The target was a Rossmann fold nucleotide-binding protein-like protein from Caldivirga.

Target sequence: MQVAIAAHSGEYRDEHVKAVKDVIDGLTQCKPTILLGGYWGLMRVVADEAISRGLRVVLILPIENENIEAPKDAVIVRTGMEFRERSVVLVRSSDSLIAIGGAVGTIMEALLAYAMGKPTIVLKGTGFPTDRLELAFPDYVDDRRTSRILYVTNPREAGKLACISSGIQVKEQG

Starting nanobody (VHH), numbered sequentially along the chain: QVQLQESGGGLVQAGGSLRLSCAASGNVSSIRNTGWYRQAPGKEREFVAAINRSGSAVYADSVKGRFTISRDNAKNTVYLQMNSLKPEDTAVYYCASNLPTYWGQGTQVTVSS

The predicted pose of the binder on its target:
Amino acid sequence: MQVAIAAHSGEYRDEHVKAVKDVIDGLTQCKPTILLGGYWGLMRVVADEAISRGLRVVLILPIENENIEAPKDAVIVRTGMEFRERSVVLVRSSDSLIAIGGAVGTIMEALLAYAMGKPTIVLKGTGFPTDRLELAFPDYVDDRRTSRILYVTNPREAGKLACISSGIQVKEQG
Amino acid sequence: QVQLQESGGGLVQAGGSLRLSCAASGNVSSIRNTGWYRQAPGKEREFVAAINRSGSAVYADSVKGRFTISRDNAKNTVYLQMNSLKPEDTAVYYCASNLPTYWGQGTQVTVSS
Repeated sequence: MQVAIAAHSGEYRDEHVKAVKDVIDGLTQCKPTILLGGYWGLMRVVADEAISRGLRVVLILPIENENIEAPKDAVIVRTGMEFRERSVVLVRSSDSLIAIGGAVGTIMEALLAYAMGKPTIVLKGTGFPTDRLELAFPDYVDDRRTSRILYVTNPREAGKLACISSGIQVKEQG
Repeated sequence: QVQLQESGGGLVQAGGSLRLSCAASGNVSSIRNTGWYRQAPGKEREFVAAINRSGSAVYADSVKGRFTISRDNAKNTVYLQMNSLKPEDTAVYYCASNLPTYWGQGTQVTVSS
């Protein structure tokens, strides 16, 4: 089972670190492989917590940052792609996606997961622009209804839900 | 298309038990998981429990140890056994499948003190 975690690439607060720890705690029940787009910002917090819990981490790196120093236990995938193209590989490779909070890049990854028919879980109450997704798209993003975005306030429950969401496949129509 | 029909809601005294049922119809072979959510007046809908095809189950912390989710594949039905009910469990309970792509209409559970 492979879970993509979309997380903010910039500044974050202590409450975001706690949310990450709680998401990973919920994920320990199924011990998934964690897919990340990089090792910076909140993504670094996710990678470090996942590794500390014995989870496998795969970093799907864009060409802009393909030579970062990463933990010895992380698997490095150098895509040769720019940031946005790399996000497609990240999301396509996953069985489900959790957006812990972020801005346009995190929003794009959530929408990619939706469009690909993958289970998509978005954490609310983060203070990031991803909090506005539910206002715009409370159930479905478009009429194709390729998936549904699940909005969650409790980070541990986000992890638990990802553990049981694997194997859901909705035909993409667009 | 999948249709979900909840039943088994009602009024019960605190400490009592109730069993909710969620019967699925339509393209039931497409169902990978089924779960229960609840919404109390003035509150957001919250996760309660879910079960996947393999029988693995997850529970919200607030109900773990009191609620049990199970499935009967022959009847395409998922059950939520709710024991040791508390007034705070009062809500409309919704069945949902595929996290969630499909929703039922909801069934009222009221726990009196």

All structures and binding outcomes described here were computed, not measured.

## Variant 1: position 99

The change p.Leu99Ala, in the binder's CDR3, was expected to weaken the complex. Leu99 had rested against target residues Leu161 and Ser165, and with alanine no reliable binding pose emerged. A methyl group was probably too small to cover this largely nonpolar patch. The starting design remained the template, the best design so far and the basis for the next change.

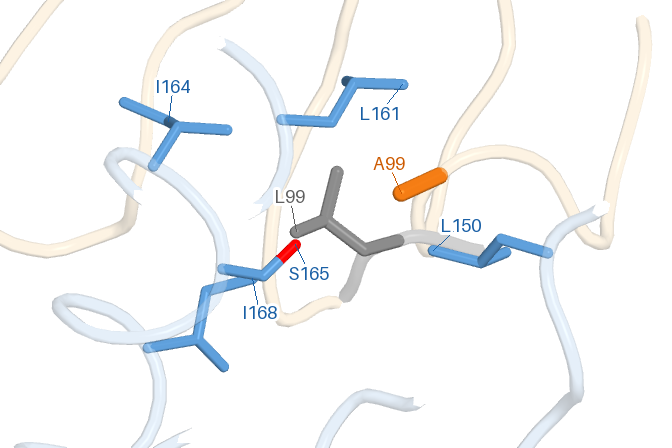
The p.Leu99Ala site, with the old side chain in gray, the new one in orange, and target residues including Leu150, Leu161 and Ser165 in blue. Dashes in these pictures mark polar contacts in a single prediction; the text counts only contacts that most of the models share.

## Variant 2: position 52

The CDR2 variant p.Asn52Lys was predicted to bind less tightly than the template. Asn52 had only grazed the target's Ile164, yet the lysine variant could not be placed on the target with confidence. A long, charged side chain may have been hard to accommodate beside that hydrophobic residue. Asparagine stayed.

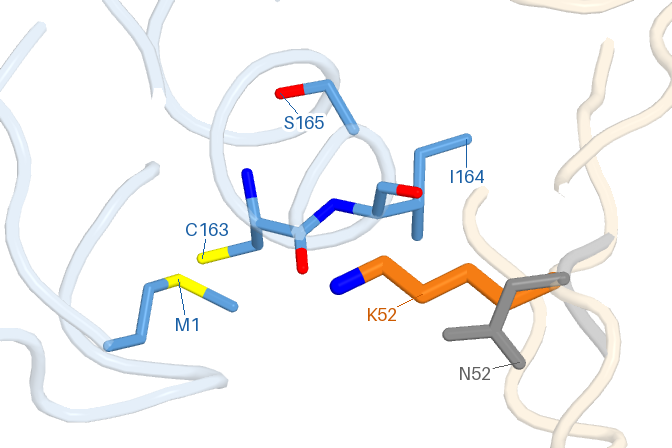
The p.Asn52Lys variant laid onto the earlier design's pose, near target residues Cys163, Ile164 and Ser165.

## Variant 3: position 100

The predicted consequence of p.Pro100Thr, in CDR3, was greatly strengthened binding. Pro100 had packed against the target's Leu150, whereas threonine only brushed Arg148, Ile149 and Leu150. However, the nanobody shifted on the target: its Asn33 and Asn52 settled against Ile164, and Asn33 formed a hydrogen bond to the backbone of target Ser165.

Proline restricts the backbone and lacks an amide hydrogen, so replacing it may have let the loop relax and seat the other CDRs better. This variant became the template.

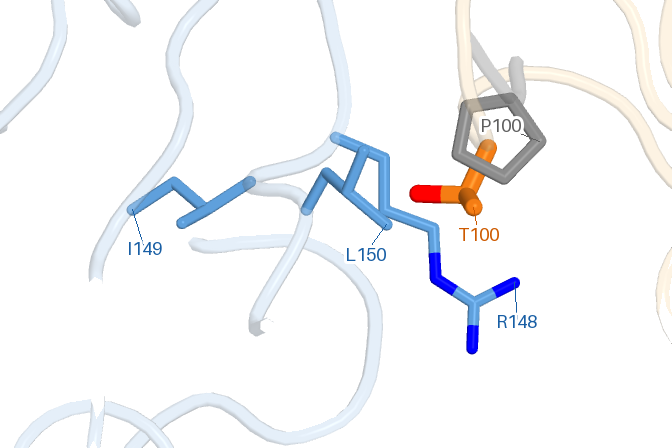
The p.Pro100Thr site beside target residues Arg148, Ile149 and Leu150.

## Variant 4: positions 33 and 56

Combining p.Asn33Asp in CDR1 with p.Ser56Leu in CDR2 was computed to be beneficial. Asp33 still lay against target Ile164 but lacked the hydrogen bond to Ser165. Where Ser56 had scarcely reached Ile164, leucine packed against both it and Cys163. The binder's Asn52 also gained a hydrogen bond to the Ile164 backbone.

Added hydrophobic contact was a plausible contributor, but neither change was tested alone, so the credit belonged to the pair. Both entered the template.

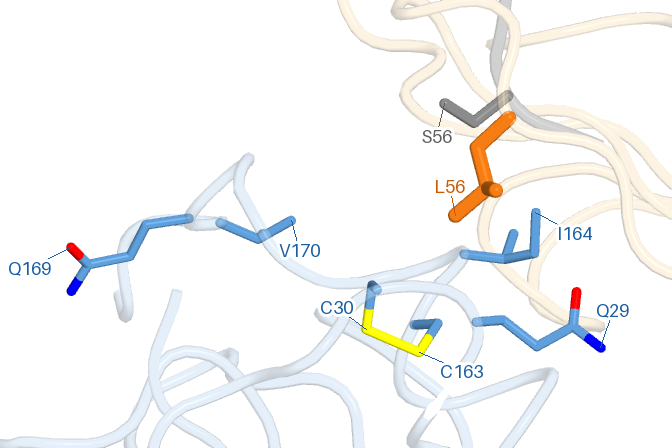
The p.Ser56Leu site with target residues including Gln29, Cys30, Cys163 and Ile164.

## Variant 5: position 99

The change p.Leu99Ile was expected to loosen the complex. In this template, Leu99 nestled among target residues Ile121, Leu150, Leu161 and Ser165. Isoleucine kept only Leu150 and Ser165, and the binder's Leu56 lost its packing against Ile164. The two side chains are equal in size, but isoleucine branches closer to the backbone, which suggested that shape mattered here as well as hydrophobicity. Leucine was retained.

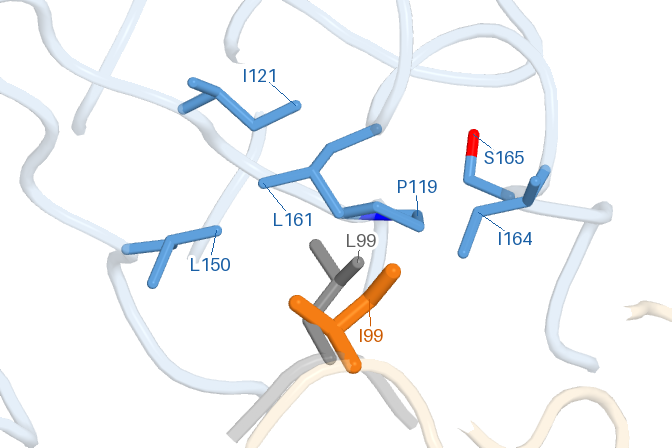
The p.Leu99Ile site among target residues including Ile121, Leu150, Leu161 and Ser165.

## Variant 6: position 52

The p.Asn52Phe variant was predicted to bind far less tightly than the template. Asn52 had both packed against target Ile164 and hydrogen-bonded to its backbone, while phenylalanine yielded no trustworthy pose. Its ring cannot make that bond and may also have been too bulky for the space. The change was discarded.

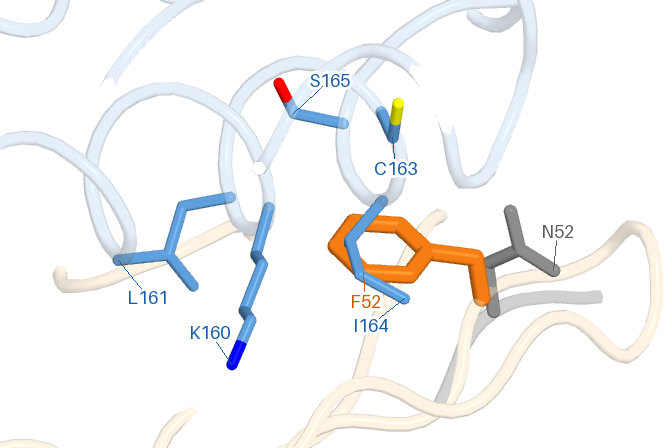
The p.Asn52Phe variant laid onto the earlier design's pose, with target residues including Cys163, Ile164 and Ser165.

## Variant 7: positions 33 and 53

The modelled consequence of p.Asp33Trp in CDR1 with p.Arg53Leu in CDR2 was severely weakened binding. Tryptophan reached target Leu161 as well as Ile164, while Leu53 only skimmed Ile168, against which arginine had packed. The pose moved, bringing the binder's framework residue Tyr37 into packing and hydrogen-bonding contact with target Glu157, and its Phe47 against Lys160. Meanwhile, binder residues Phe47, Ala50 and Leu99 lost their contacts with Leu161, Ile164 and Ile121, respectively.

The new contacts apparently failed to make up for the disturbed hydrophobic packing, although the blame could not be assigned to either change alone. Neither was kept.

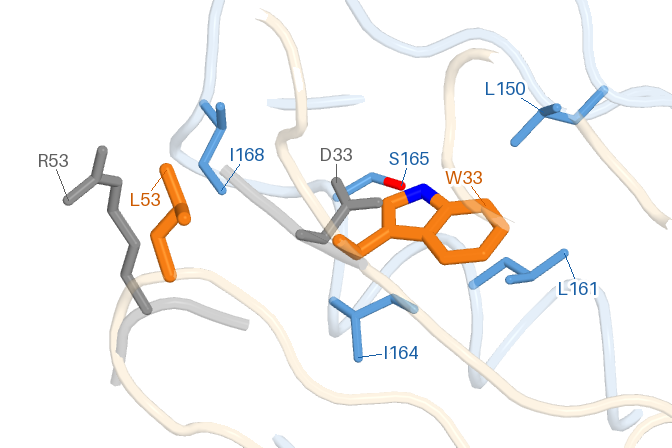
The p.Asp33Trp and p.Arg53Leu sites with target residues including Leu161, Ile164 and Ile168.

## Variant 8: position 56

The computed verdict on p.Leu56Val was strongly detrimental. Leucine had lain against target Cys163 and Ile164, but valine made only glancing contact with Ile164. Being shorter by one carbon, it probably could not span the gap, which would explain how a conservative change carried so large a predicted cost. Leu56 stayed in the template.

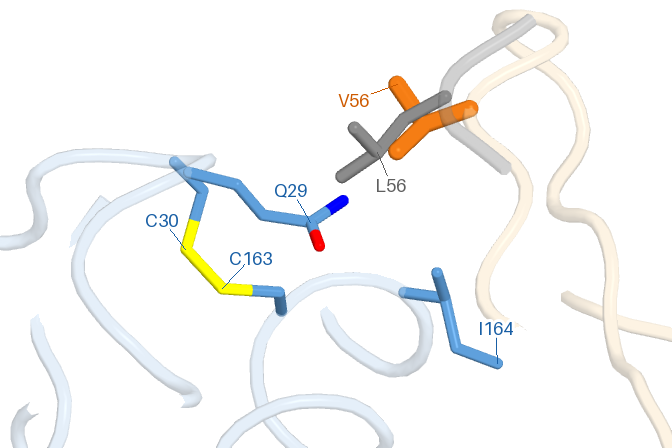
The p.Leu56Val site facing target residues Gln29, Cys30, Cys163 and Ile164.

## Variant 9: position 101

The CDR3 change p.Thr101Tyr was expected to strengthen the complex. Thr101 had used its backbone to hydrogen-bond to target Tyr140. Tyrosine instead packed against Tyr140 and Ser147 and formed a hydrogen bond to the backbone of Arg145. A broad ring tipped with a hydroxyl seemed well suited to these target loop residues, which offered both a packing surface and a polar partner. This variant became the template.

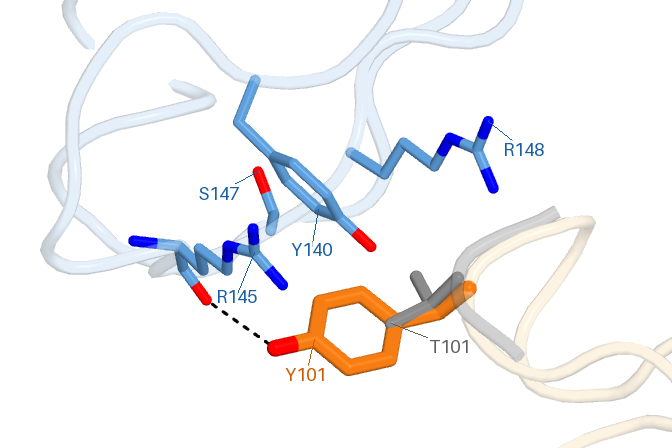
The p.Thr101Tyr site with target residues Tyr140, Arg145, Ser147 and Arg148.

## Variant 10: positions 52 and 99

The variant carrying p.Asn52Ile and p.Leu99Phe was predicted to bind much less tightly than the template. Ile52 still packed against target Ile164 but lost the hydrogen bond to its backbone. Phe99 kept target Ile121 and Leu150 and added Pro119, while giving up Leu161 and Ser165.

The pose also shifted. The binder's Leu56 left Cys163 and Ile164 for Cys30, its Phe47 traded Glu157 for Ile164, and its Glu44 approached the like-charged target Glu134. The missing bond, the larger ring or both could have been responsible, and neither change was carried forward.

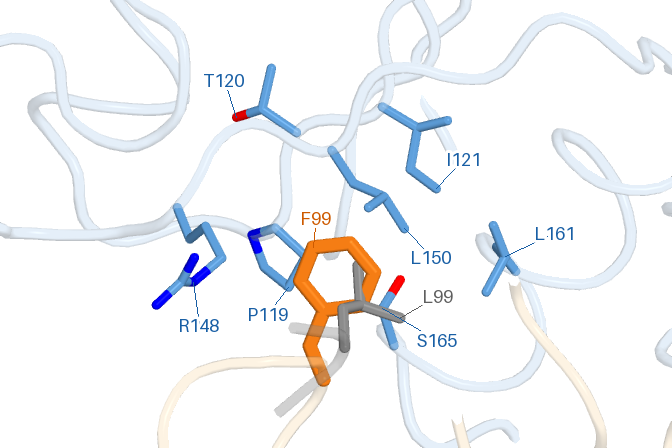
The p.Leu99Phe site among target residues including Pro119, Ile121, Leu150 and Leu161.

## Variant 11: position 54

The predicted consequence of p.Ser54Arg, in CDR2, was essentially preserved binding. Ser54 had made no stable contact with the target, and arginine only grazed its Ile168. The added length and positive charge apparently found no useful partner, and the template stayed as it was.

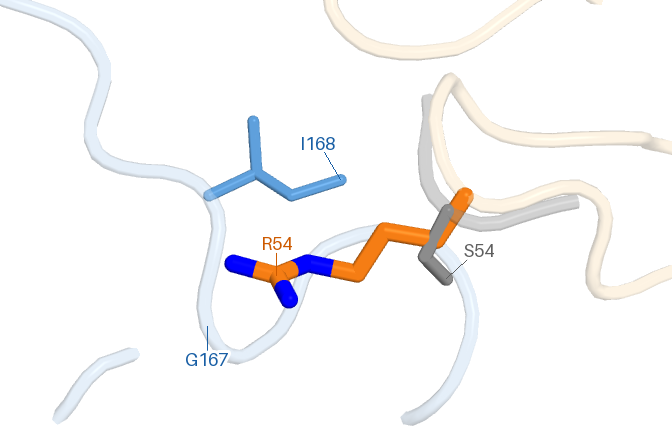
The p.Ser54Arg site near target residues Gly167 and Ile168.

## Variant 12: positions 54 and 56

The pairing of p.Ser54Asp with p.Leu56Ile was computed to be detrimental. Aspartate, like serine, had no lasting target contact. Ile56 only lightly touched target Gln29 and Ile164, in place of leucine's packing against Cys163 and Ile164, and the binder's Val58 lost contact with Gln29.

As with valine earlier, a side chain branched near the backbone seemed to fit position 56 poorly, though an effect of the aspartate could not be excluded. Both changes were dropped.

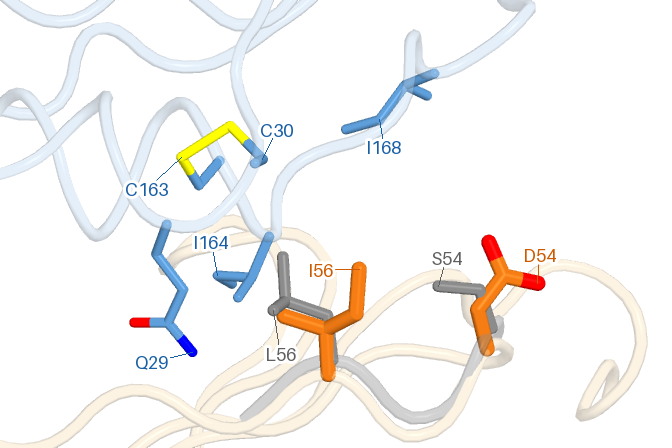
The p.Leu56Ile and p.Ser54Asp sites with target residues including Gln29, Cys163, Ile164 and Ile168.

## Variant 13: position 53

The change p.Arg53Gln was expected to leave the complex about as stable as before. Although Arg53 had leaned on target Ile168 in an earlier model, it had no consistent contact in this comparison, and neither did glutamine. The binder's Val58 lost its packing against Gln29 at no evident cost. Arginine was kept.

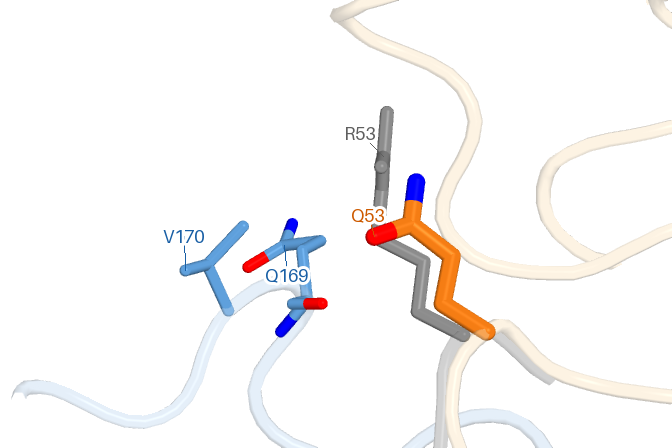
The p.Arg53Gln site near target residues Gln169 and Val170.

## Variant 14: position 30

The CDR1 variant p.Ser30Gly was predicted to bind about as tightly as the template. Neither serine nor glycine engaged the target steadily. Packing between the binder's Arg53 and target Ile168 reappeared without a clear benefit, suggesting that this contact counted for little. The template was unchanged.

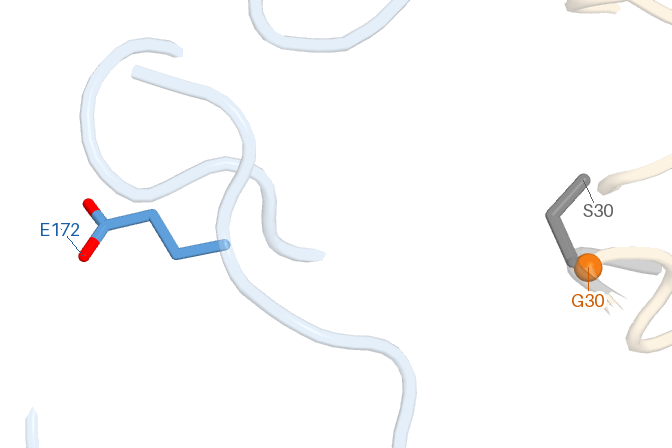
The p.Ser30Gly site with target residue Glu172.

## Variant 15: position 54

The modelled consequence of p.Ser54Val was roughly unchanged binding. Valine, like serine, made no persistent contact with the target. A hydrophobic side chain generally helps when it has a surface to bury against, and this one apparently had none. Serine stayed.

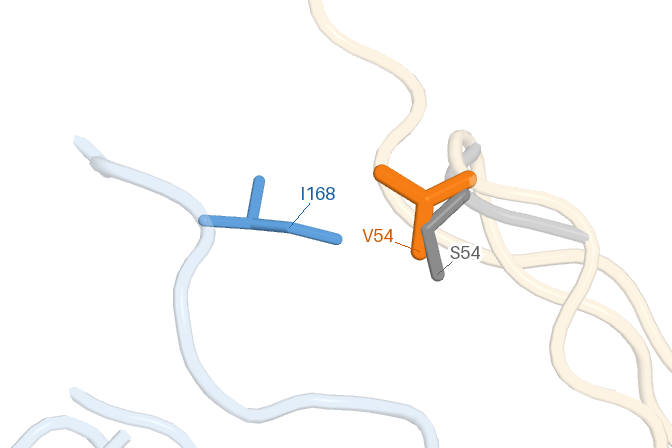
The p.Ser54Val site near target residue Ile168.

## Variant 16: position 59

The CDR2 change p.Tyr59Leu was computed to be inconsequential. Both residues hydrogen-bonded to target Lys160 through their own backbone, which probably explained why the side chain could be exchanged. Elsewhere, the binder's Arg32 gained packing against Ile168 and its Leu56 lost packing against Ile164. The change was not adopted.

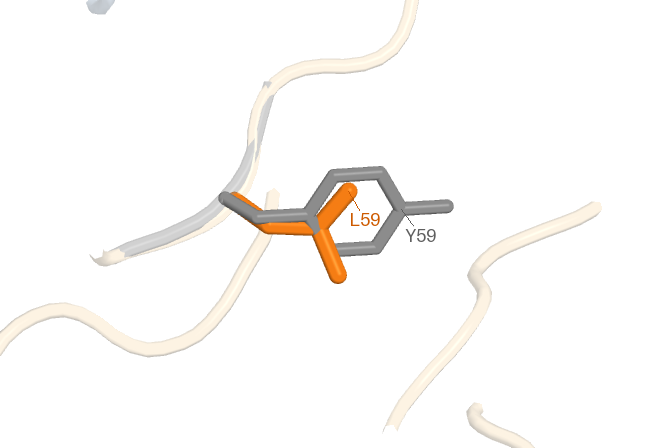
The p.Tyr59Leu site, with no target residue close enough to be drawn.

## The resulting design

The best design was variant 9, which carried p.Asn33Asp, p.Ser56Leu, p.Pro100Thr and p.Thr101Tyr. It was predicted to bind far better than the starting nanobody, and its interface was modelled with confidence.

Final sequence: QVQLQESGGGLVQAGGSLRLSCAASGNVSSIRDTGWYRQAPGKEREFVAAINRSGLAVYADSVKGRFTISRDNAKNTVYLQMNSLKPEDTAVYYCASNLTYYWGQGTQVTVSS

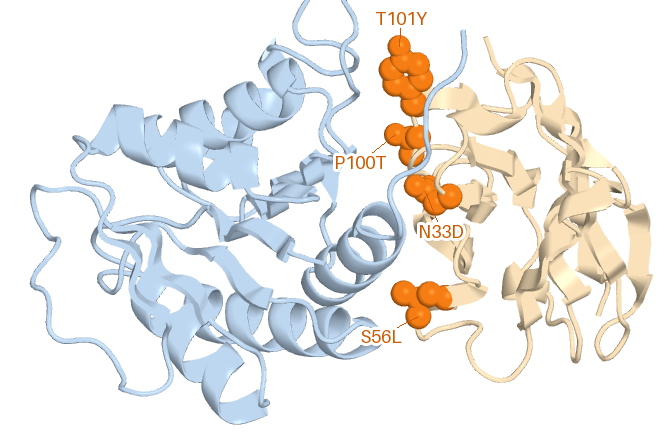
The whole final complex, with the target in pale blue, the binder in pale orange and the side chains that differ from the start as orange spheres.

The predictions favored a binder that closely covered the target's helical surface around Ile164, where binder residues Asp33, Ala50, Asn52, Leu56 and Val58 converged. Position 52 did best with a compact polar side chain able to hydrogen-bond to the target backbone. Leucine was preferred both at 56, where it reached Cys163 and Ile164, and at 99, where it bridged the target's strand residues Ile121 and Leu150 and helix residues Leu161 and Ser165.

Further along CDR3, the models favored threonine over proline at 100, whose backbone hydrogen-bonded to target Arg148 in the final design, and tyrosine at 101 for combined packing and hydrogen bonding. In the framework, Phe47 lay against target Glu157 and Leu161, and Asp61 formed salt bridges with Arg156 and Lys160, though neither position was varied.

The changes tried singly at binder positions 30, 53, 54 and 59 made little predicted difference. The predictions argued against long or bulky residues at 52, shorter or beta-branched replacements for Leu56 and Leu99, and the paired changes that put a large aromatic ring at 33 or 99, which gained new contacts while displacing established ones.